The target is a DUF3501 family protein from Pseudomonadota.

Target sequence: MTVITPADILPLDAYERVRPQTRAAIIALKRNRRLAVGPHVTVFFECRDTMLYQIHEMLRAEKGGAAQLEGELEAYNSLIPNGGELIATLMIEIDDEGLRHRVLSGLGGIEESIALEVDGEAVAARPETDVERTTADGKTSSVHFLHFPFTPAQIERFRRPGARVVFTVSHPGYGHMAVLPPATMAALAGDFS

Starting minibinder: RTAQEILGEKLFLEALDKVLGMTEEQARKSGIIQILMASRAGRIRSLDQAVKIVERMVKTMKL

A model of the two together, with the target as the first chain:
Amino acid sequence: MTVITPADILPLDAYERVRPQTRAAIIALKRNRRLAVGPHVTVFFECRDTMLYQIHEMLRAEKGGAAQLEGELEAYNSLIPNGGELIATLMIEIDDEGLRHRVLSGLGGIEESIALEVDGEAVAARPETDVERTTADGKTSSVHFLHFPFTPAQIERFRRPGARVVFTVSHPGYGHMAVLPPATMAALAGDFS
Amino acid sequence: RTAQEILGEKLFLEALDKVLGMTEEQARKSGIIQILMASRAGRIRSLDQAVKIVERMVKTMKL
């Protein structure tokens, strides 16, 4: 219903002309969709506009034409909230490669320890694919795509004035939480149908 | 599956490890390798090229 189609994609020259305004709009949009959760985790809540921007930028960078477009649409449409969920890209951001490797090696299974709590009720994260386990080596990746499926009752509660929503990471090696600001709550309420 | 597609997948897996610290299993589980290969089958010839694409993808997501 909200999927991106080839008709939504500007020809490259048209995109170049509107790109400065598009980037400014995306930067503004993402102010209320970015959330820091402790010292190393940044969460980016995705939506149609962020995926449309992603597709345009990859096409611009690589200029792969219609063949690239088909694949980009298929790939990124799966990361647009369907009206009954929130979707986030979670990044573990550590500049130093050695420290990053050490930290990631201690965070196996972190994706299983992530939830949004709506007035204390957990909405557990689901990974993008149905194969969910961290590898036997115990290492996690620096990027995760996470789905948070909500029930209708949880959506109603999320939209209620004064709702308290907390992004939680409850791994033995990384225990942190962040309360969603009111502006973020307002932005994310629009992802539900 | 062509030899060029097999090479491209191998290069993206190596690039994902280098840029993001991903194992092959993690790349497949996350869906990232499928995203990268869906639009680029057979067109990637070097590790440097694969690395630049992965870096662009991540940089764009971080805007």
């Amino acid at each position: 219903m909200t999927v991106i189609t080839p008709a939504d994609i500007l020809p490259l020259d048209a995109y170049e002309r509107v790109r400065p305004q598009t980037r400014a709009a995306i930067i503004a949009l993402k102010r209320n969709r970015r959330l820091a959760v402790g010292p190393h985790v940044t969460v980016f809540f995705e939506c149609r506009d962020t995926m449309l921007y992603q597709i345009h930028e990859m096409l611009r960078a690589e200029k792969g034409g219609a063949a690239q477009l088909e694949g980009e649409l298929e790939a990124y449409n799966s990361l647009i909230p369907n009206g009954g969920e929130l979707i986030a890209t979670l990044m573990i951001e550590i500049d130093d490669e050695g420290l990053r490797h050490r930290v990631l090696s201690g965070l196996g299974g972190i994706e299983e320890s992530i939830a949004l709590e709506v007035d204390g009720e957990a909405v557990a994260a689901r990974p993008e694919t149905d194969v969910e386990r961290t590898t036997a080596d115990g290492k996690t990746s620096s990027v995760h795509f996470l789905h948070f499926p909500f029930t209708p009752a949880q959506i109603e509660r999320f939209r209620r004035p004064g709702a308290r929503v907390v992004f939680t990471v409850s791994h033995p090696g990384y225990g942190h939480m962040a309360v969603l600001p009111p502006a973020t709550m307002a932005a994310l309420a629009g992802d539900f149908s | 599956r062509t030899a060029q597609e097999i090479l491209g997948e191998k290069l993206f897996l190596e690039a994902l490890d280098k840029v993001l610290g991903m194992t092959e299993e993690q790349a497949r589980k996350s869906g990232i390798i499928q995203i990268l290969m869906a639009s680029r089958a057979g067109r990637i010839r070097s590790l440097d090229q694969a690395v630049k694409i992965v870096e662009r993808m991540v940089k764009t997501m971080k805007l």

All structures and outcomes here are computed predictions, plausible but unverified by measurement.

Should the binder take I35T/K59E, recognition of the target is predicted to deteriorate. T35, in helix 3, still rests on the target's A75 and Y76, but a smaller, polar side chain may suit that hydrophobic patch less well. Binder position 59 makes no lasting contact with either charge.

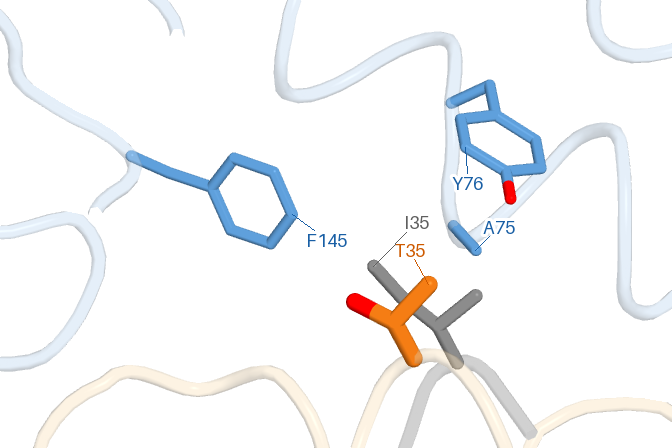
I35T beside target A75, Y76 and F145, with the old side chain gray, the new one orange and target residues blue. Each close-up shows one of several predicted models, with close polar atoms joined by dashes; the text follows the consensus of the predictions, so the two can differ.

E25R/S39D: a far worse binder, by prediction. The binder's S39 lies against target Q68, G71 and E72, whereas D39 touches A67 instead, perhaps repelled by the like charge of E72. In helix 2, R25 trades target T135 for T134. A new salt bridge from binder R43 to target E62 does not compensate.

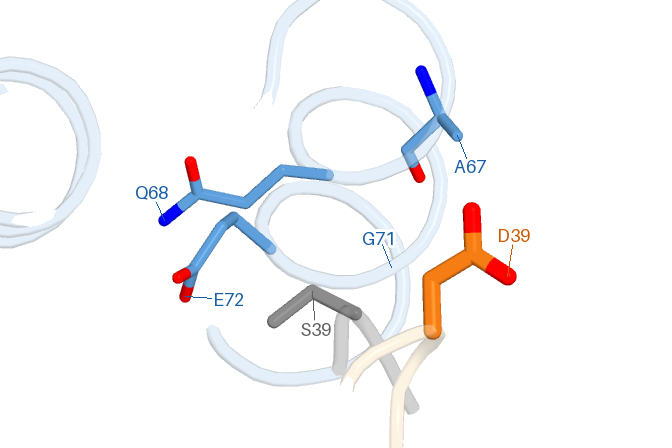
S39D with target A67, Q68, G71 and E72.

The complex bearing I53K/L63W is likely looser than that of the incumbent, still the starting design. K53, in helix 4, gains salt bridges to target E62 and E72. At the binder's tip, W63 hydrogen-bonds to target Y53 but loses leucine's contact with I26. The bulky ring may fit poorly, though either substitution could be responsible.

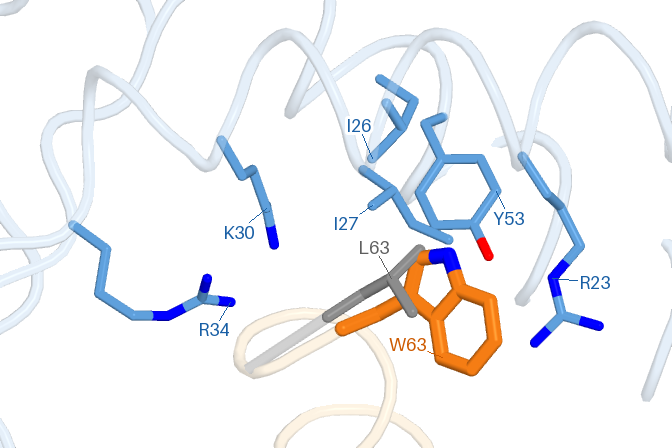
L63W among target R23, I26, I27, K30, R34 and Y53.

Next comes V58I/K62H, modelled to bind about as tightly as the incumbent, which stays. I58 sits on target M91 as valine did. H62 keeps the contact with target F44, loses M91, and replaces the salt bridge to E93 with a hydrogen bond, which may be an adequate stand-in.

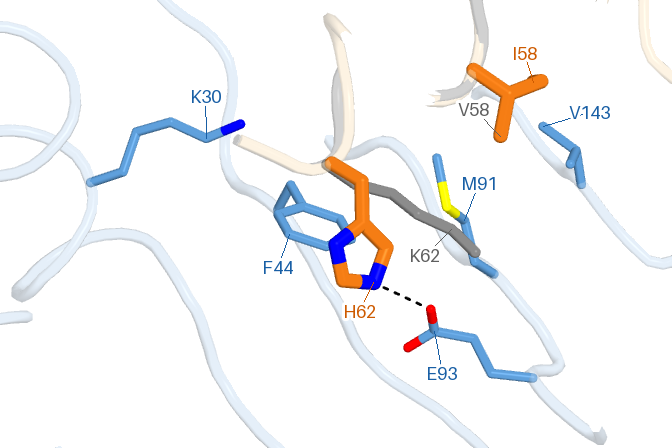
K62H and V58I near target F44, M91, E93 and V143.

After I35F/K62R, predicted affinity is lower. F35 adds target L79 to its contacts with A75 and Y76, while R62 retains the salt bridge to target E93 but no longer packs against it. Elsewhere, binder K29 loses contacts with target E132 and R133. The larger side chains may subtly disturb the fit.

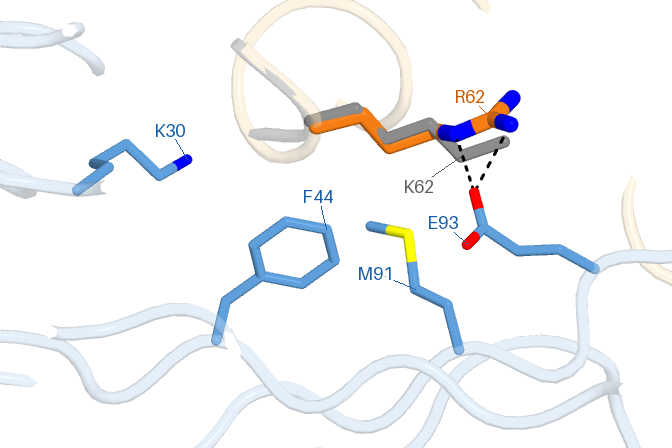
K62R with target K30, F44, M91 and E93.

For S30N/M57R, computed binding is lower. Binder residue 30 only grazes the target in either form. R57 stays on target M58 and adds a salt bridge to E72 and a hydrogen bond to Y76, while binder K29 lets go of target E132 and R133. The new bonds may not repay the cost of partly burying a charge.

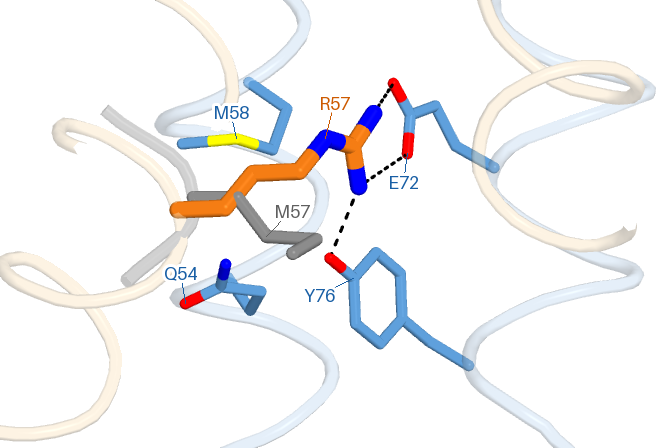
M57R with target Q54, M58, E72 and Y76.

Should G21D/I53V be made, recognition is expected to improve. The binder's loop residue G21 offers only a backbone hydrogen bond to target K139. D21 keeps it, packs against target L104 and K139, and forms a salt bridge with R100, so an acid plausibly suits this basic patch. V53 touches target E62 as isoleucine did. This variant becomes the incumbent.

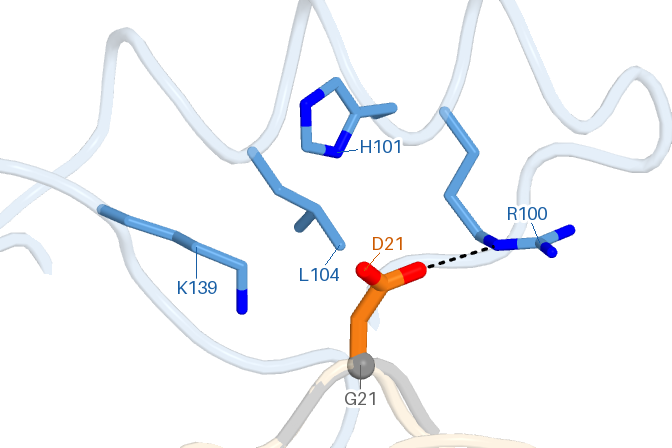
G21D with target R100, H101, L104 and K139.

V58M/M61Y: a much poorer binder in the model. The binder's new M58 merely brushes target M91, where valine sat snugly. Y61 gives up methionine's contacts with target Q54 and F145 and meets E46. The binder shifts, and its D21 loses the salt bridge to target R100, suggesting that this face of helix 4 has little spare room.

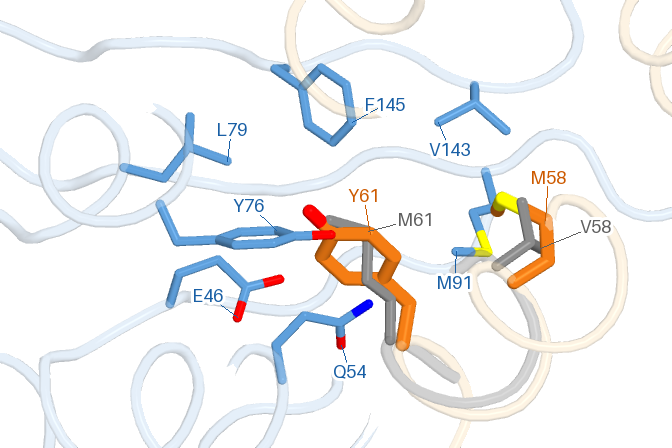
M61Y and V58M amid target E46, Q54, M91, V143 and F145.

The complex with M22Q/M57I is likely tighter than the incumbent's, and both substitutions are carried forward. Q22 exchanges methionine's packing against target S141 and V143 for a hydrogen bond to S141. I57 preserves the contacts with target Q54 and M58, while binder I32 gains target L79 and E128. The polar loop residue, the less flexible isoleucine, or both may seat the binder better.

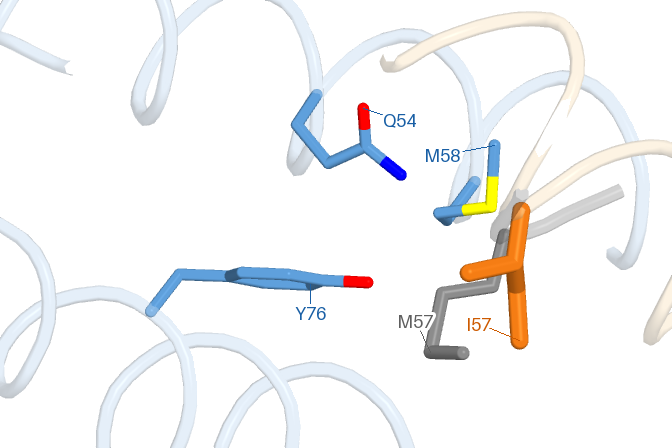
M57I with target Q54, M58 and Y76.

The variant under evaluation is now L16A/V53I, and its predicted binding roughly matches the incumbent's, so it is not adopted. Binder position 16 has no stable contact either way, and position 53 meets target E62 as valine or isoleucine. This hints, without proof, that G21D mattered more than I53V earlier.

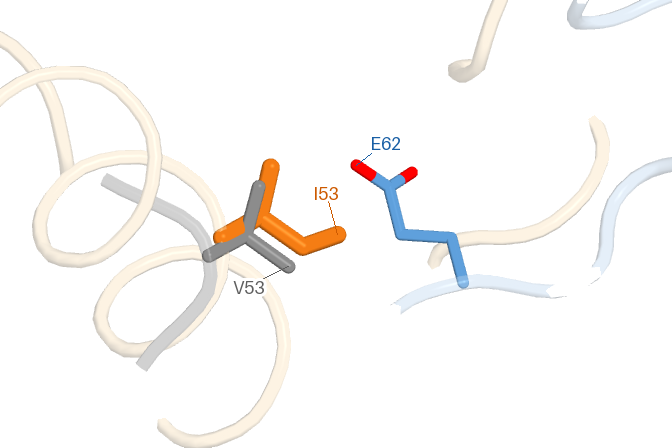
V53I beside target E62.

After L20F/S30Y, modelled affinity is about the same, and the incumbent stays. F20 remains on target V143 and adds a backbone hydrogen bond with S142. Y30 swaps serine's hydrogen bond to target E128 for one to H144 and leans on F145. These sites seem to accommodate aromatic rings without net benefit.

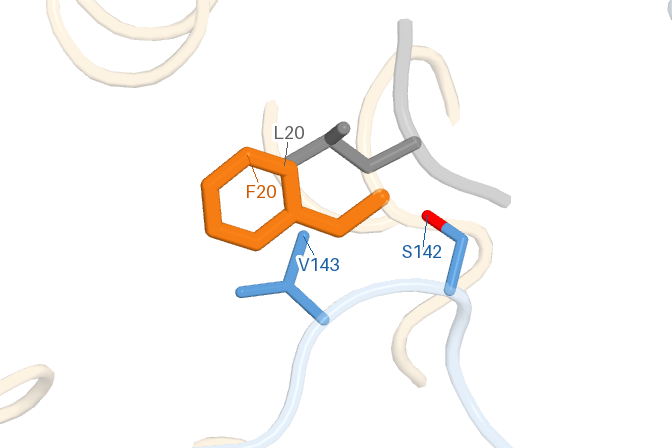
L20F with target S142 and V143.

For V53K/L63E, predicted binding is far lower. K53 again pairs with target E62 and E72. E63 bonds to target R23 and Y53 but abandons leucine's hydrophobic contacts with I26 and I27, and the binder shifts. Losing that anchor is a plausible cause, although lysine at 53, common to both weakened position 63 variants, may contribute.

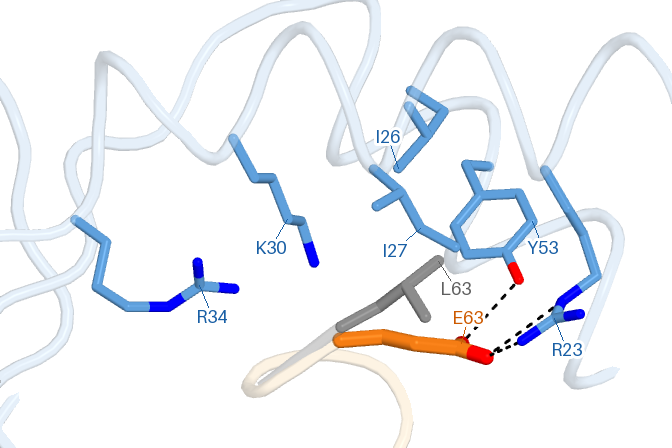
L63E among target R23, I26, I27, K30, R34 and Y53.

Should D21G/K62R be introduced, recognition is predicted to deteriorate. In the incumbent, D21 lies against target R100 and L104 and hydrogen-bonds to H101, all of which glycine forfeits. R62 once more keeps its salt bridge to target E93 without lysine's packing there. Both changes may carry a cost.

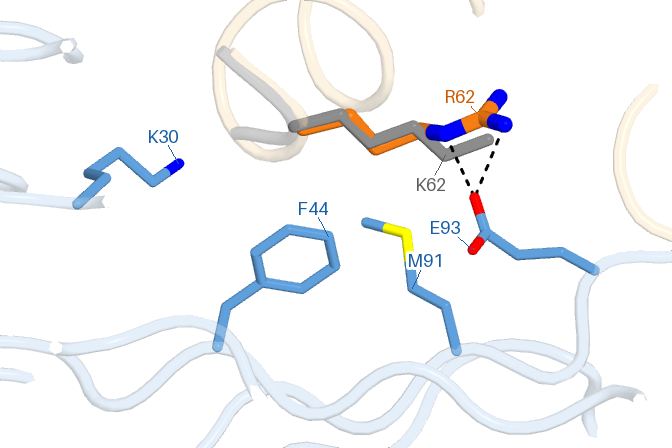
K62R beside target K30, F44, M91 and E93.

V19Q/K62V: a far worse predicted binder. It cannot be placed reliably on the target, so its contacts are unknown. The incumbent's V19 only skims target R100, whereas its K62 engages target F44, M91 and E93. Valine lacks lysine's reach and charge, making that substitution the likelier culprit.

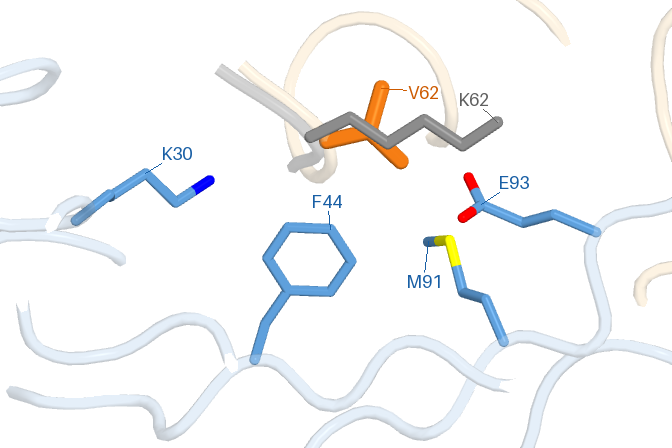
K62V with target K30, F44, M91 and E93.

The complex carrying V19E/T60S is likely much looser than the incumbent's. The binder's T60 nestles among target Y53, Q54, E57 and M58, which serine, a methyl group smaller, hardly reaches. E19 makes no persistent contact, but both polar replacements of binder V19 accompany large losses, so that valine might support the binder's own fold.

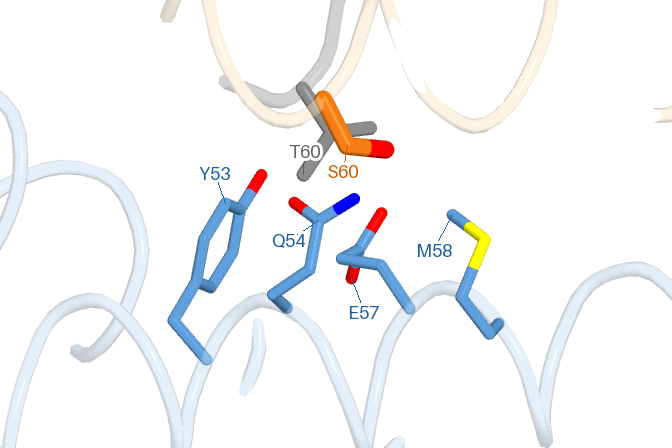
T60S with target Y53, Q54, E57 and M58.

With R40I/K62N under evaluation, the binder is expected to hold the target far more loosely than the incumbent does. No trustworthy binding arrangement emerges. The substitutions remove the positive charges that paired binder R40 with target E62 and E72, and binder K62 with target E93. That probably explains the loss, though their shares cannot be separated.

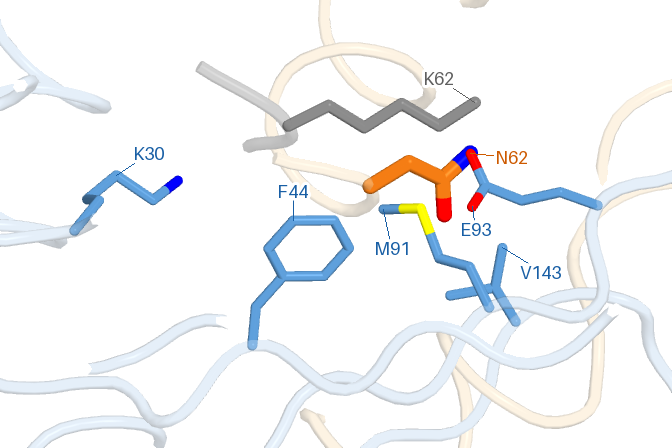
K62N, laid onto the incumbent's pose, with target K30, F44, M91, E93 and V143.

The best design overall carries G21D/M22Q/I53V/M57I. It is predicted to bind far better than the starting design, through a confidently modelled interface.

Final sequence: RTAQEILGEKLFLEALDKVLDQTEEQARKSGIIQILMASRAGRIRSLDQAVKVVERIVKTMKL

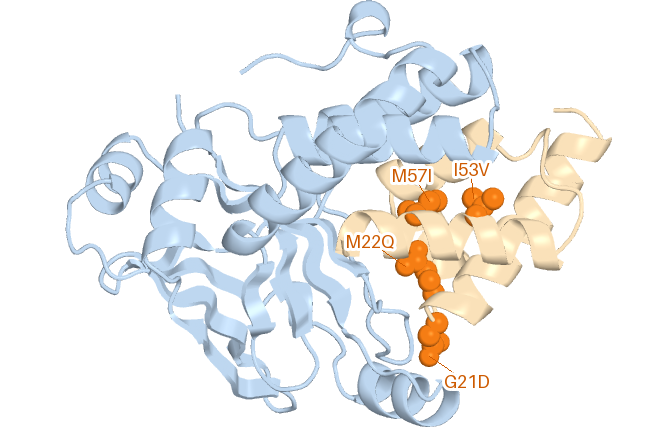
The final complex, with the target pale blue, the binder pale orange and the side chains that differ from the start as orange spheres.

The predictions favor a binder anchored by helix 4 and its tip. That means hydrophobic I57 and V58 against target M58 and M91, T60 beside target Y53 and Q54, a flexible M61 reaching target F145, and L63 on target I26 and I27. Binder position 62 appears to need a side chain that both packs against target F44 and bonds to E93, as lysine does, with histidine apparently tolerated.

In helix 3, the favored design sets hydrophobic I32, I35 and L36 on the target patch around A75, Y76 and L79, and a positive R40 against target E62 and E72. In the binder's first loop, the predictions favor aspartate at 21, facing target R100 and H101, and glutamine at 22, bonding to target S141.

Because substitutions come in pairs, the warnings are tentative. On the binder, the predictions argue against an acid at 39, positive charges at 53 or 57, threonine or phenylalanine at 35, aromatic bulk at 61 or 63, and a charge at 63. They also discourage arginine or short side chains at 62, polar residues at 19, trimming T60 and removing R40. Added salt bridges often accompany weaker predicted binding here, so preserving the existing packing looks like the safer priority.